Interviewer: The target is a terminase from a viral metagenome, possibly a single domain of it: MNKEKTPDVEKEVEKQTEVEDLSSVDIGLDNTAQVEIYAKERFNCAVGYQTLYVRASAVRASVRANKAVGNPEAAEHFGKQLAELERDISHCLRGIKEIDFLCPEAKKRMQEMAKTAK

The starting nanobody, numbered sequentially along its chain, is: EVQLVESGGGQVETGGSLRLSCQASGSVSSIRAYAWFRQRPGKEREFVATISSPLGFATYGSSVKGRFTISRDNAKSTVYLQMNSLKPEDTAVYYCYALLRRSQSWGQGTQVTVSS

This is the structural model for those sequences.
Amino acid sequence: MNKEKTPDVEKEVEKQTEVEDLSSVDIGLDNTAQVEIYAKERFNCAVGYQTLYVRASAVRASVRANKAVGNPEAAEHFGKQLAELERDISHCLRGIKEIDFLCPEAKKRMQEMAKTAK
Amino acid sequence: EVQLVESGGGQVETGGSLRLSCQASGSVSSIRAYAWFRQRPGKEREFVATISSPLGFATYGSSVKGRFTISRDNAKSTVYLQMNSLKPEDTAVYYCYALLRRSQSWGQGTQVTVSS
Repeated sequence: MNKEKTPDVEKEVEKQTEVEDLSSVDIGLDNTAQVEIYAKERFNCAVGYQTLYVRASAVRASVRANKAVGNPEAAEHFGKQLAELERDISHCLRGIKEIDFLCPEAKKRMQEMAKTAK
Repeated sequence: EVQLVESGGGQVETGGSLRLSCQASGSVSSIRAYAWFRQRPGKEREFVATISSPLGFATYGSSVKGRFTISRDNAKSTVYLQMNSLKPEDTAVYYCYALLRRSQSWGQGTQVTVSS
């Protein structure tokens, strides 16, 4: 559900299927600082996703416009930029999914920090 | 396993500047994020700044935003905290922190004292 044309980052994270195998990694106890920093990392990934999505939307429109006017050189140029942005978007979403697996508490902590920042 | 060594602390007058450095050694390729925390007299350790690896976003505590800048030099495995417009309430022990996937490492701390 995206009221501003940006998809809901939480729903997009659910679509990610690529995650490193973490079954052998131990999670320590009493990790207040770890939770705090993972929460901030998660926030940075979410903001990054939203920023990159907006930029990708603009570049995507440029690809379409240049195809419509018969300018394939410009369409290819913007298409390369779009591919890079799409890779970065995927990195942000996978990063969030990995954080949720490694540190389930990070999402809640991130949401708490967003309330107090306002 | 990662070891962190801070340097650059000291005494400075109000309005002054200091730059803290933190050099990482050991399994440095495993570090996901660097951060600075501080412990002011009589208070609990609190977050100051962090910088993440994927896109290099930095996040700051509200009391230091606009005055402090975190940065890193990946080739030297070093993170910095540039502290400008220092105030007496910035007096604290500053700790470097490294986040790994399921572990963490702390530096020994460096004292920063801001005089009136």

Designer: All structures and binding outcomes here are computational estimates, and none has been measured.

Interviewer: Consider R102I. Does it raise, lower or preserve predicted binding?

Designer: It roughly preserves it, and the parent stays. In CDR3, Arg102 lies against the target's Val25, Ile27 and Leu102. Isoleucine keeps only Val25, while binder Thr59 picks up target Lys40. The arginine's charge seems dispensable beside these nonpolar residues.

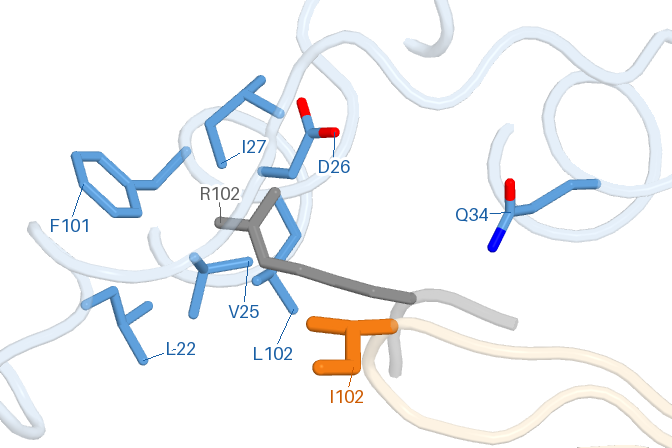
R102I near target Val25, Ile27 and Leu102, with the old side chain gray, the new one orange and target residues blue. In every panel, a dashed line is a polar contact in that particular model; the text follows the consensus of the predictions, so the two can differ.

Interviewer: Does the A35R variant hold on to the target more tightly?

Designer: Seemingly not; its predicted grip loosens greatly. Ala35 in CDR1 rests on the target's helical Ile37, and with arginine no reliable pose emerges. A long, charged side chain probably cannot fit where a methyl group meets a hydrophobic surface.

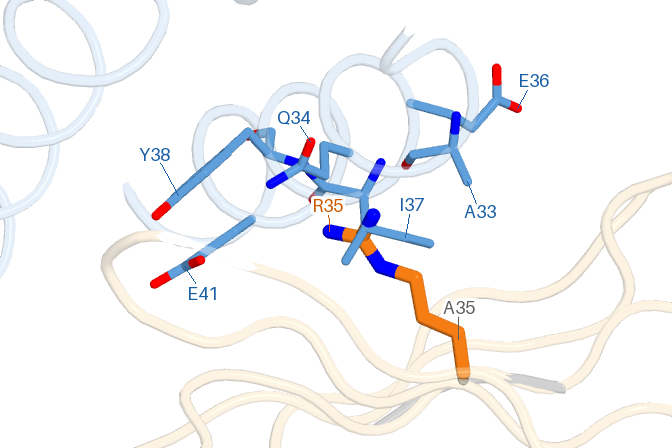
A35R laid onto the parent's pose, near target Ile37, Tyr38 and Glu41.

Interviewer: Is the A58T variant a stronger binder?

Designer: Yes, it is predicted to be stronger, and it becomes the parent. Ala58 in CDR2 has no consistent target contact, and threonine only grazes target Asn44. So light a touch hardly explains the gain.

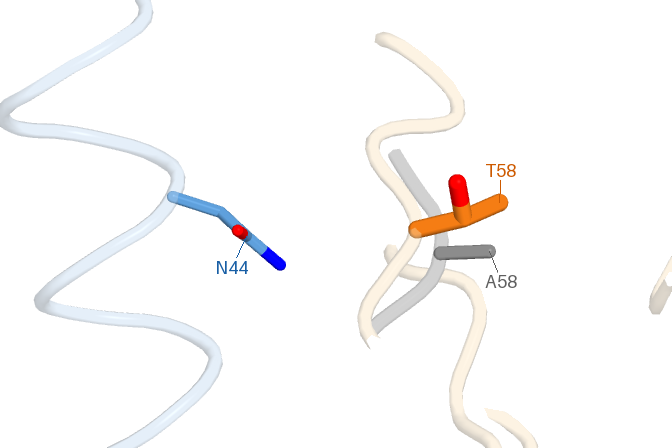
A58T beside target Asn44.

Interviewer: Does P54A make the nanobody bind better?

Designer: Yes, predicted binding goes up, so this replacement is carried forward too. Pro54 in CDR2 just brushes target His91, whereas alanine makes no lasting contact, and binder Arg32 loses its salt bridge to target Glu41. The contacts don't account for the improvement, though removing proline may let the loop settle more comfortably.

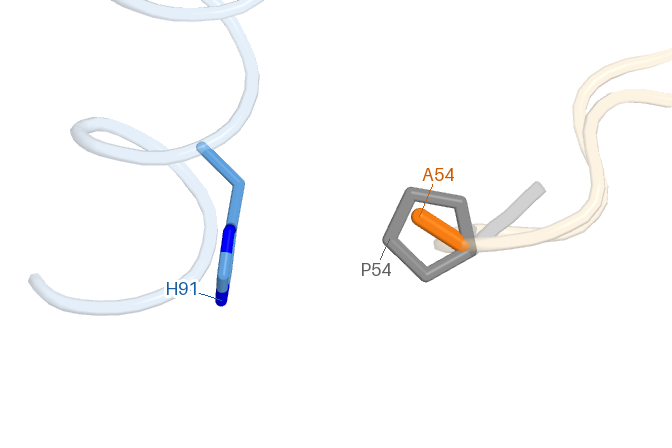
P54A beside target His91.

Interviewer: Is the I51T variant going to bind worse?

Designer: Yes, worse in the prediction. Ile51 in CDR2 has only a marginal contact with target Glu41, and threonine has no steady one. Elsewhere, binder Phe57 lets go of target Cys92, and binder Arg102 of target Val25. I suspect isoleucine supports the loop from within, which a smaller, polar residue does less well.

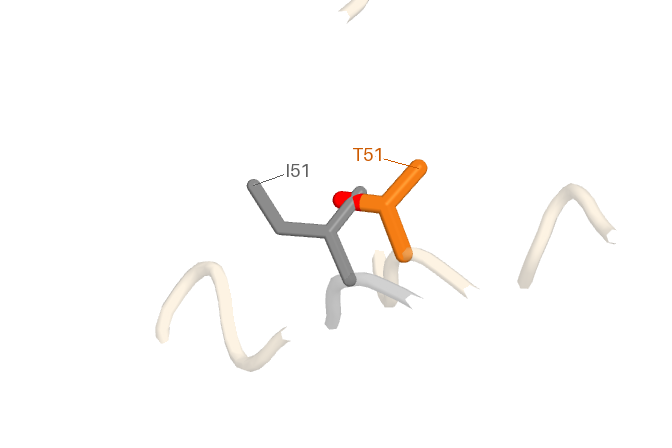
I51T, with no target residue close enough to be drawn.

Interviewer: Take T59R. Does predicted binding rise, fall or hold?

Designer: It falls sharply. Thr59 in CDR2 hydrogen-bonds to target Asn44, while the arginine variant finds no convincing placement. Target Lys40 is close by, so repulsion between positive charges is a plausible cause.

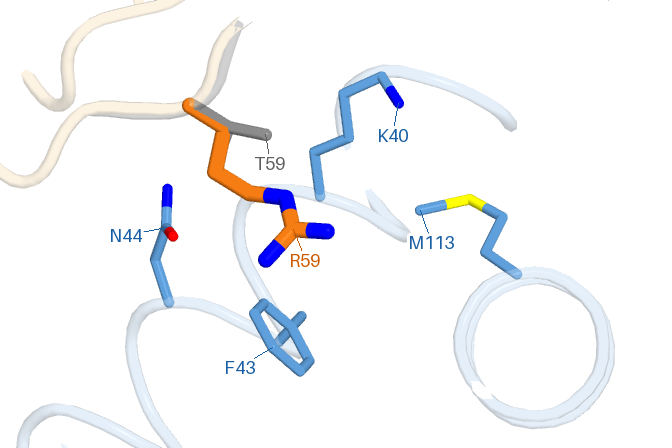
T59R laid onto the parent's pose, near target Lys40, Phe43, Asn44 and Met113.

Interviewer: Does the L55T variant grip more tightly?

Designer: Seemingly not; the modelled grip loosens. Leu55 in CDR2 leans on the target's helical Asp88 and His91, and threonine loses both. Binder Phe57 also leaves target Gly48 and Cys92, and binder Thr50 leaves target Lys40. Binder Thr59 gains Lys40 and the bridge from binder Arg32 to target Glu41 returns, apparently without compensating. Leucine's nonpolar reach probably anchors this loop.

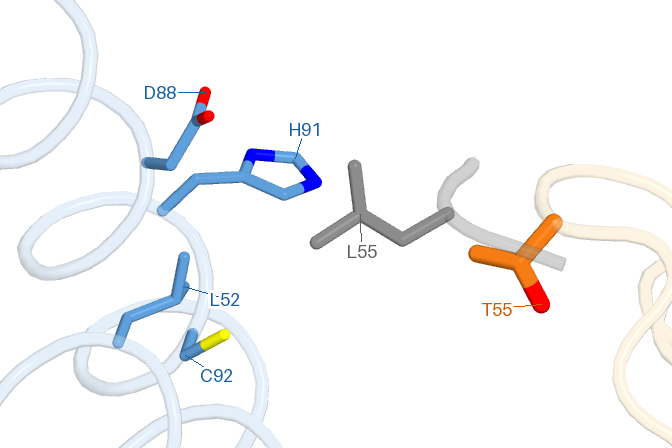
L55T near target Asp88, His91 and Cys92.

Interviewer: Is L99N a stronger binder?

Designer: No, it is predicted to bind about as well, so the parent keeps leucine. Leu99 in CDR3 sits against target Gln34, Ile37 and Tyr38. Asparagine retains the Ile37 and Tyr38 packing and hydrogen-bonds to target Gln34 and Glu41. Binder Ser103 adds a backbone hydrogen bond to Gln34, and the binder's Arg32 bridge returns. The new bonds may merely repay the cost of stripping water from polar groups.

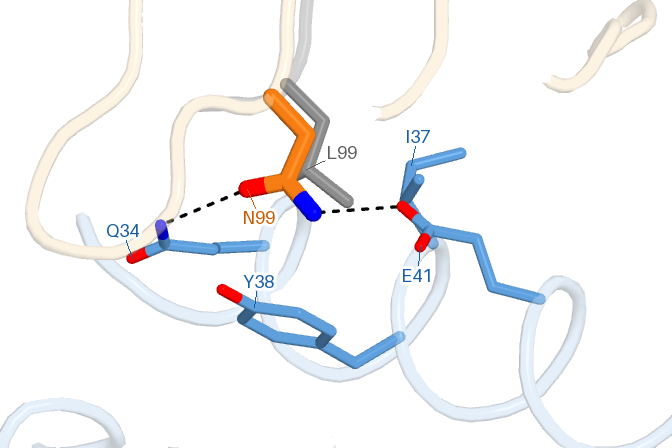
L99N among target Gln34, Ile37, Tyr38 and Glu41.

Interviewer: Does T59D improve binding?

Designer: No, it is expected to bind worse. The binder trades Thr59's hydrogen bond with target Asn44 for packing and a salt bridge with target Lys40, and regains its Arg32 bridge. But its Thr50, Leu55 and Phe57 lose target Lys40, Asp88 and Gly48, respectively. Complementary charge seems not to be enough when the surrounding fit suffers.

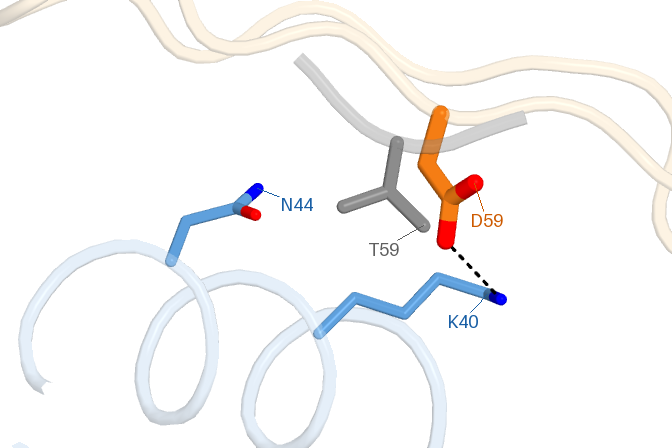
T59D near target Lys40 and Asn44.

Interviewer: Is Y97S going to bind worse?

Designer: Yes, far worse by prediction. Tyr97, at the base of CDR3, covers target Ala33 and Ile37, and the serine variant has no dependable pose. Serine keeps a hydroxyl but is probably too short to fill the space or reach the helix.

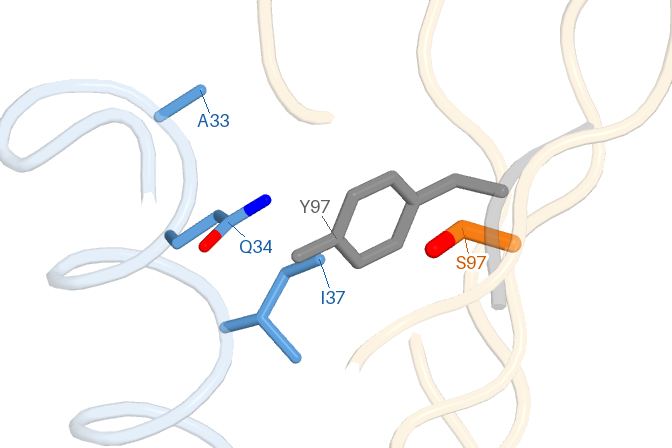
Y97S near target Ala33, Gln34 and Ile37.

Interviewer: Consider T59K. What happens to predicted binding?

Designer: It drops a long way. The parent's hydrogen bond from Thr59 to target Asn44 gives way to a complex that cannot be placed with confidence. As with arginine, I infer that a positive charge is unwelcome beside target Lys40.

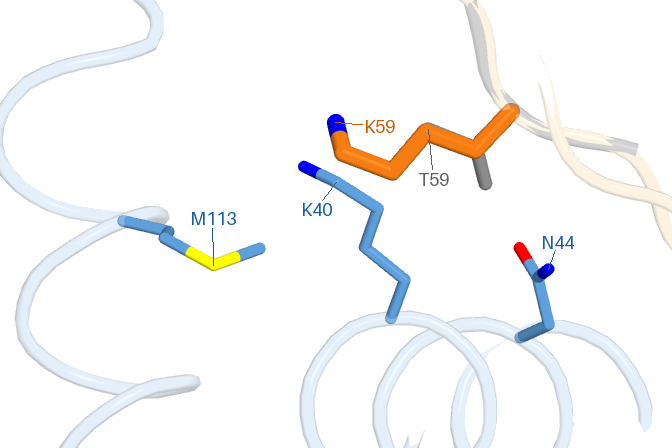
T59K laid onto the parent's pose, near target Lys40, Asn44 and Met113.

Interviewer: Does S52R hold on more tightly?

Designer: Seemingly not; its predicted hold is much weaker. Ser52 in CDR2 lightly touches target Glu41, and arginine yields no trustworthy pose. Although it could pair with glutamate in principle, there is probably too little room against the helix.

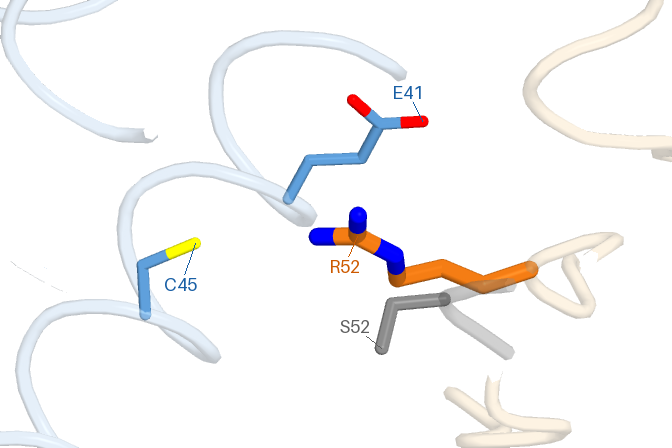
S52R laid onto the parent's pose, near target Glu41 and Cys45.

Interviewer: Is the Q104H variant stronger?

Designer: No, it is a weaker binder in the model. Gln104 in CDR3 hydrogen-bonds to the target's loop residue Asn31 and rests on its Gln34. Histidine keeps only the packing. Binder Arg101 also loses its salt bridge to target Glu98, and binder Leu55 its contact with target Asp88. The stiffer ring may be unable to aim a hydrogen bond as glutamine does.

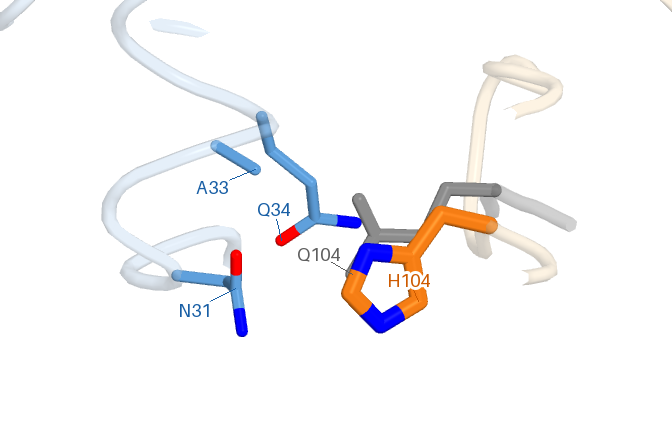
Q104H near target Asn31, Ala33 and Gln34.

Interviewer: Does S103L make it bind better?

Designer: No, computed binding stays about the same, and the parent is unchanged. At this CDR3 position, serine and leucine both merely skim target Gln34. Binder Thr59 gains contact with target Lys40, while binder Arg101 loses its bridge to target Glu98. The extra nonpolar bulk apparently finds little to bury.

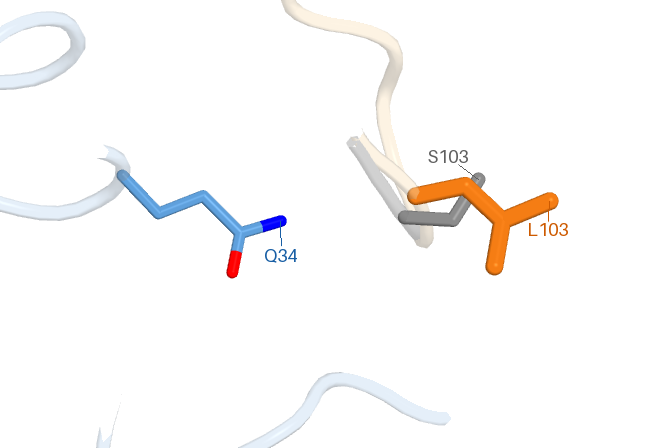
S103L beside target Gln34.

Interviewer: Will Y97F bind worse?

Designer: Yes, the prediction is much worse. Phenylalanine lies on target Ala33 and Ile37 just as tyrosine does, so packing doesn't explain it. In the starting design, Tyr97 hydrogen-bonds to the backbone of target Gln34, although that bond isn't evident in the present parent. Together with the serine result, this suggests the site needs both the ring and the hydroxyl at its tip.

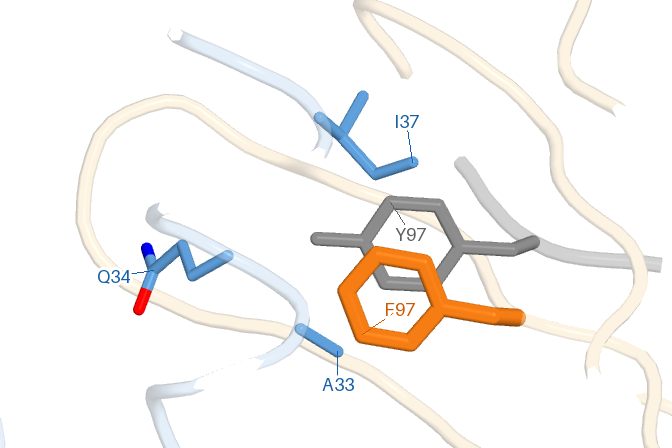
Y97F near target Ala33, Gln34 and Ile37.

Interviewer: Consider T59Y. Does it raise, lower or preserve predicted binding?

Designer: It raises it, and the replacement is kept. Threonine's hydrogen bond to target Asn44 is exchanged for tyrosine packing against target Lys40, Phe43 and Met113. A neutral ring can lie along lysine's carbon chain and reach the hydrophobic residues beyond, which may be why it fares better than threonine or any charged residue tried here.

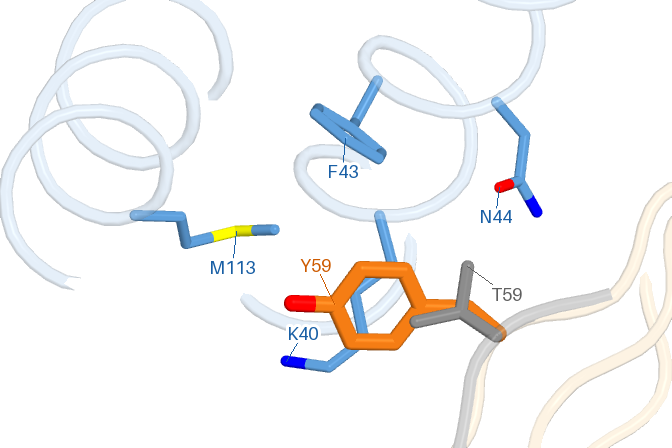
T59Y near target Lys40, Phe43, Asn44 and Met113.

Interviewer: Which design comes out best overall?

Designer: The one carrying P54A+A58T+T59Y, which has a confidently modelled interface and far better predicted binding than the start: EVQLVESGGGQVETGGSLRLSCQASGSVSSIRAYAWFRQRPGKEREFVATISSALGFTYYGSSVKGRFTISRDNAKSTVYLQMNSLKPEDTAVYYCYALLRRSQSWGQGTQVTVSS

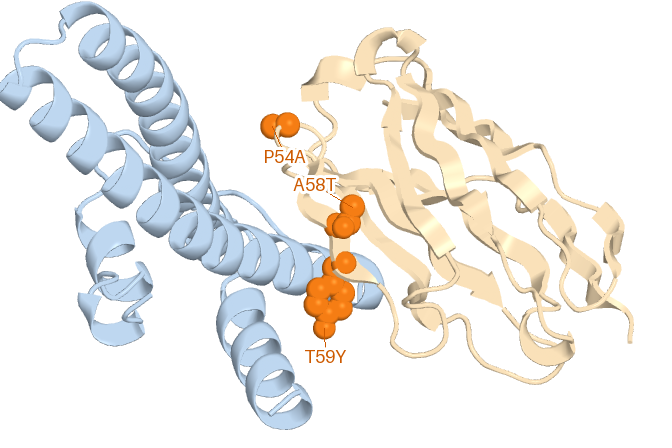
The whole final complex, with the target pale blue, the binder pale orange and the side chains that differ from the start as orange spheres.

Interviewer: What does this target want from a binder?

Designer: The predictions favor close packing along the target helix from Ala33 to Gly48. Around its Ala33 and Ile37, the binder supplies framework Phe37, Phe47 and Trp106, a small Ala35, and Tyr97, whose hydrogen bond to the target's Gln34 backbone appears in the final model.

In CDR2, they favor tyrosine at 59 against target Lys40, Phe43 and Met113, and leucine at 55 against target Asp88 and His91, with binder Phe57 packed between those patches. A small Ser52 hydrogen-bonds to target Glu41, while Ile51, Ala54 and Thr58 seem to help indirectly. In CDR3, Gln104 bonds to target Asn31, and Arg101 pairs with target Glu20 and Glu98. Binder positions 99, 102 and 103 tolerate the replacements tried, without a predicted gain.

The predictions disfavor arginine at binder positions 35 and 52, either charge at 59, threonine at 51 or 55, histidine at 104, and losing Tyr97's ring or hydroxyl. A new salt bridge or hydrogen bond is no guarantee of improvement, especially when nearby packing is lost.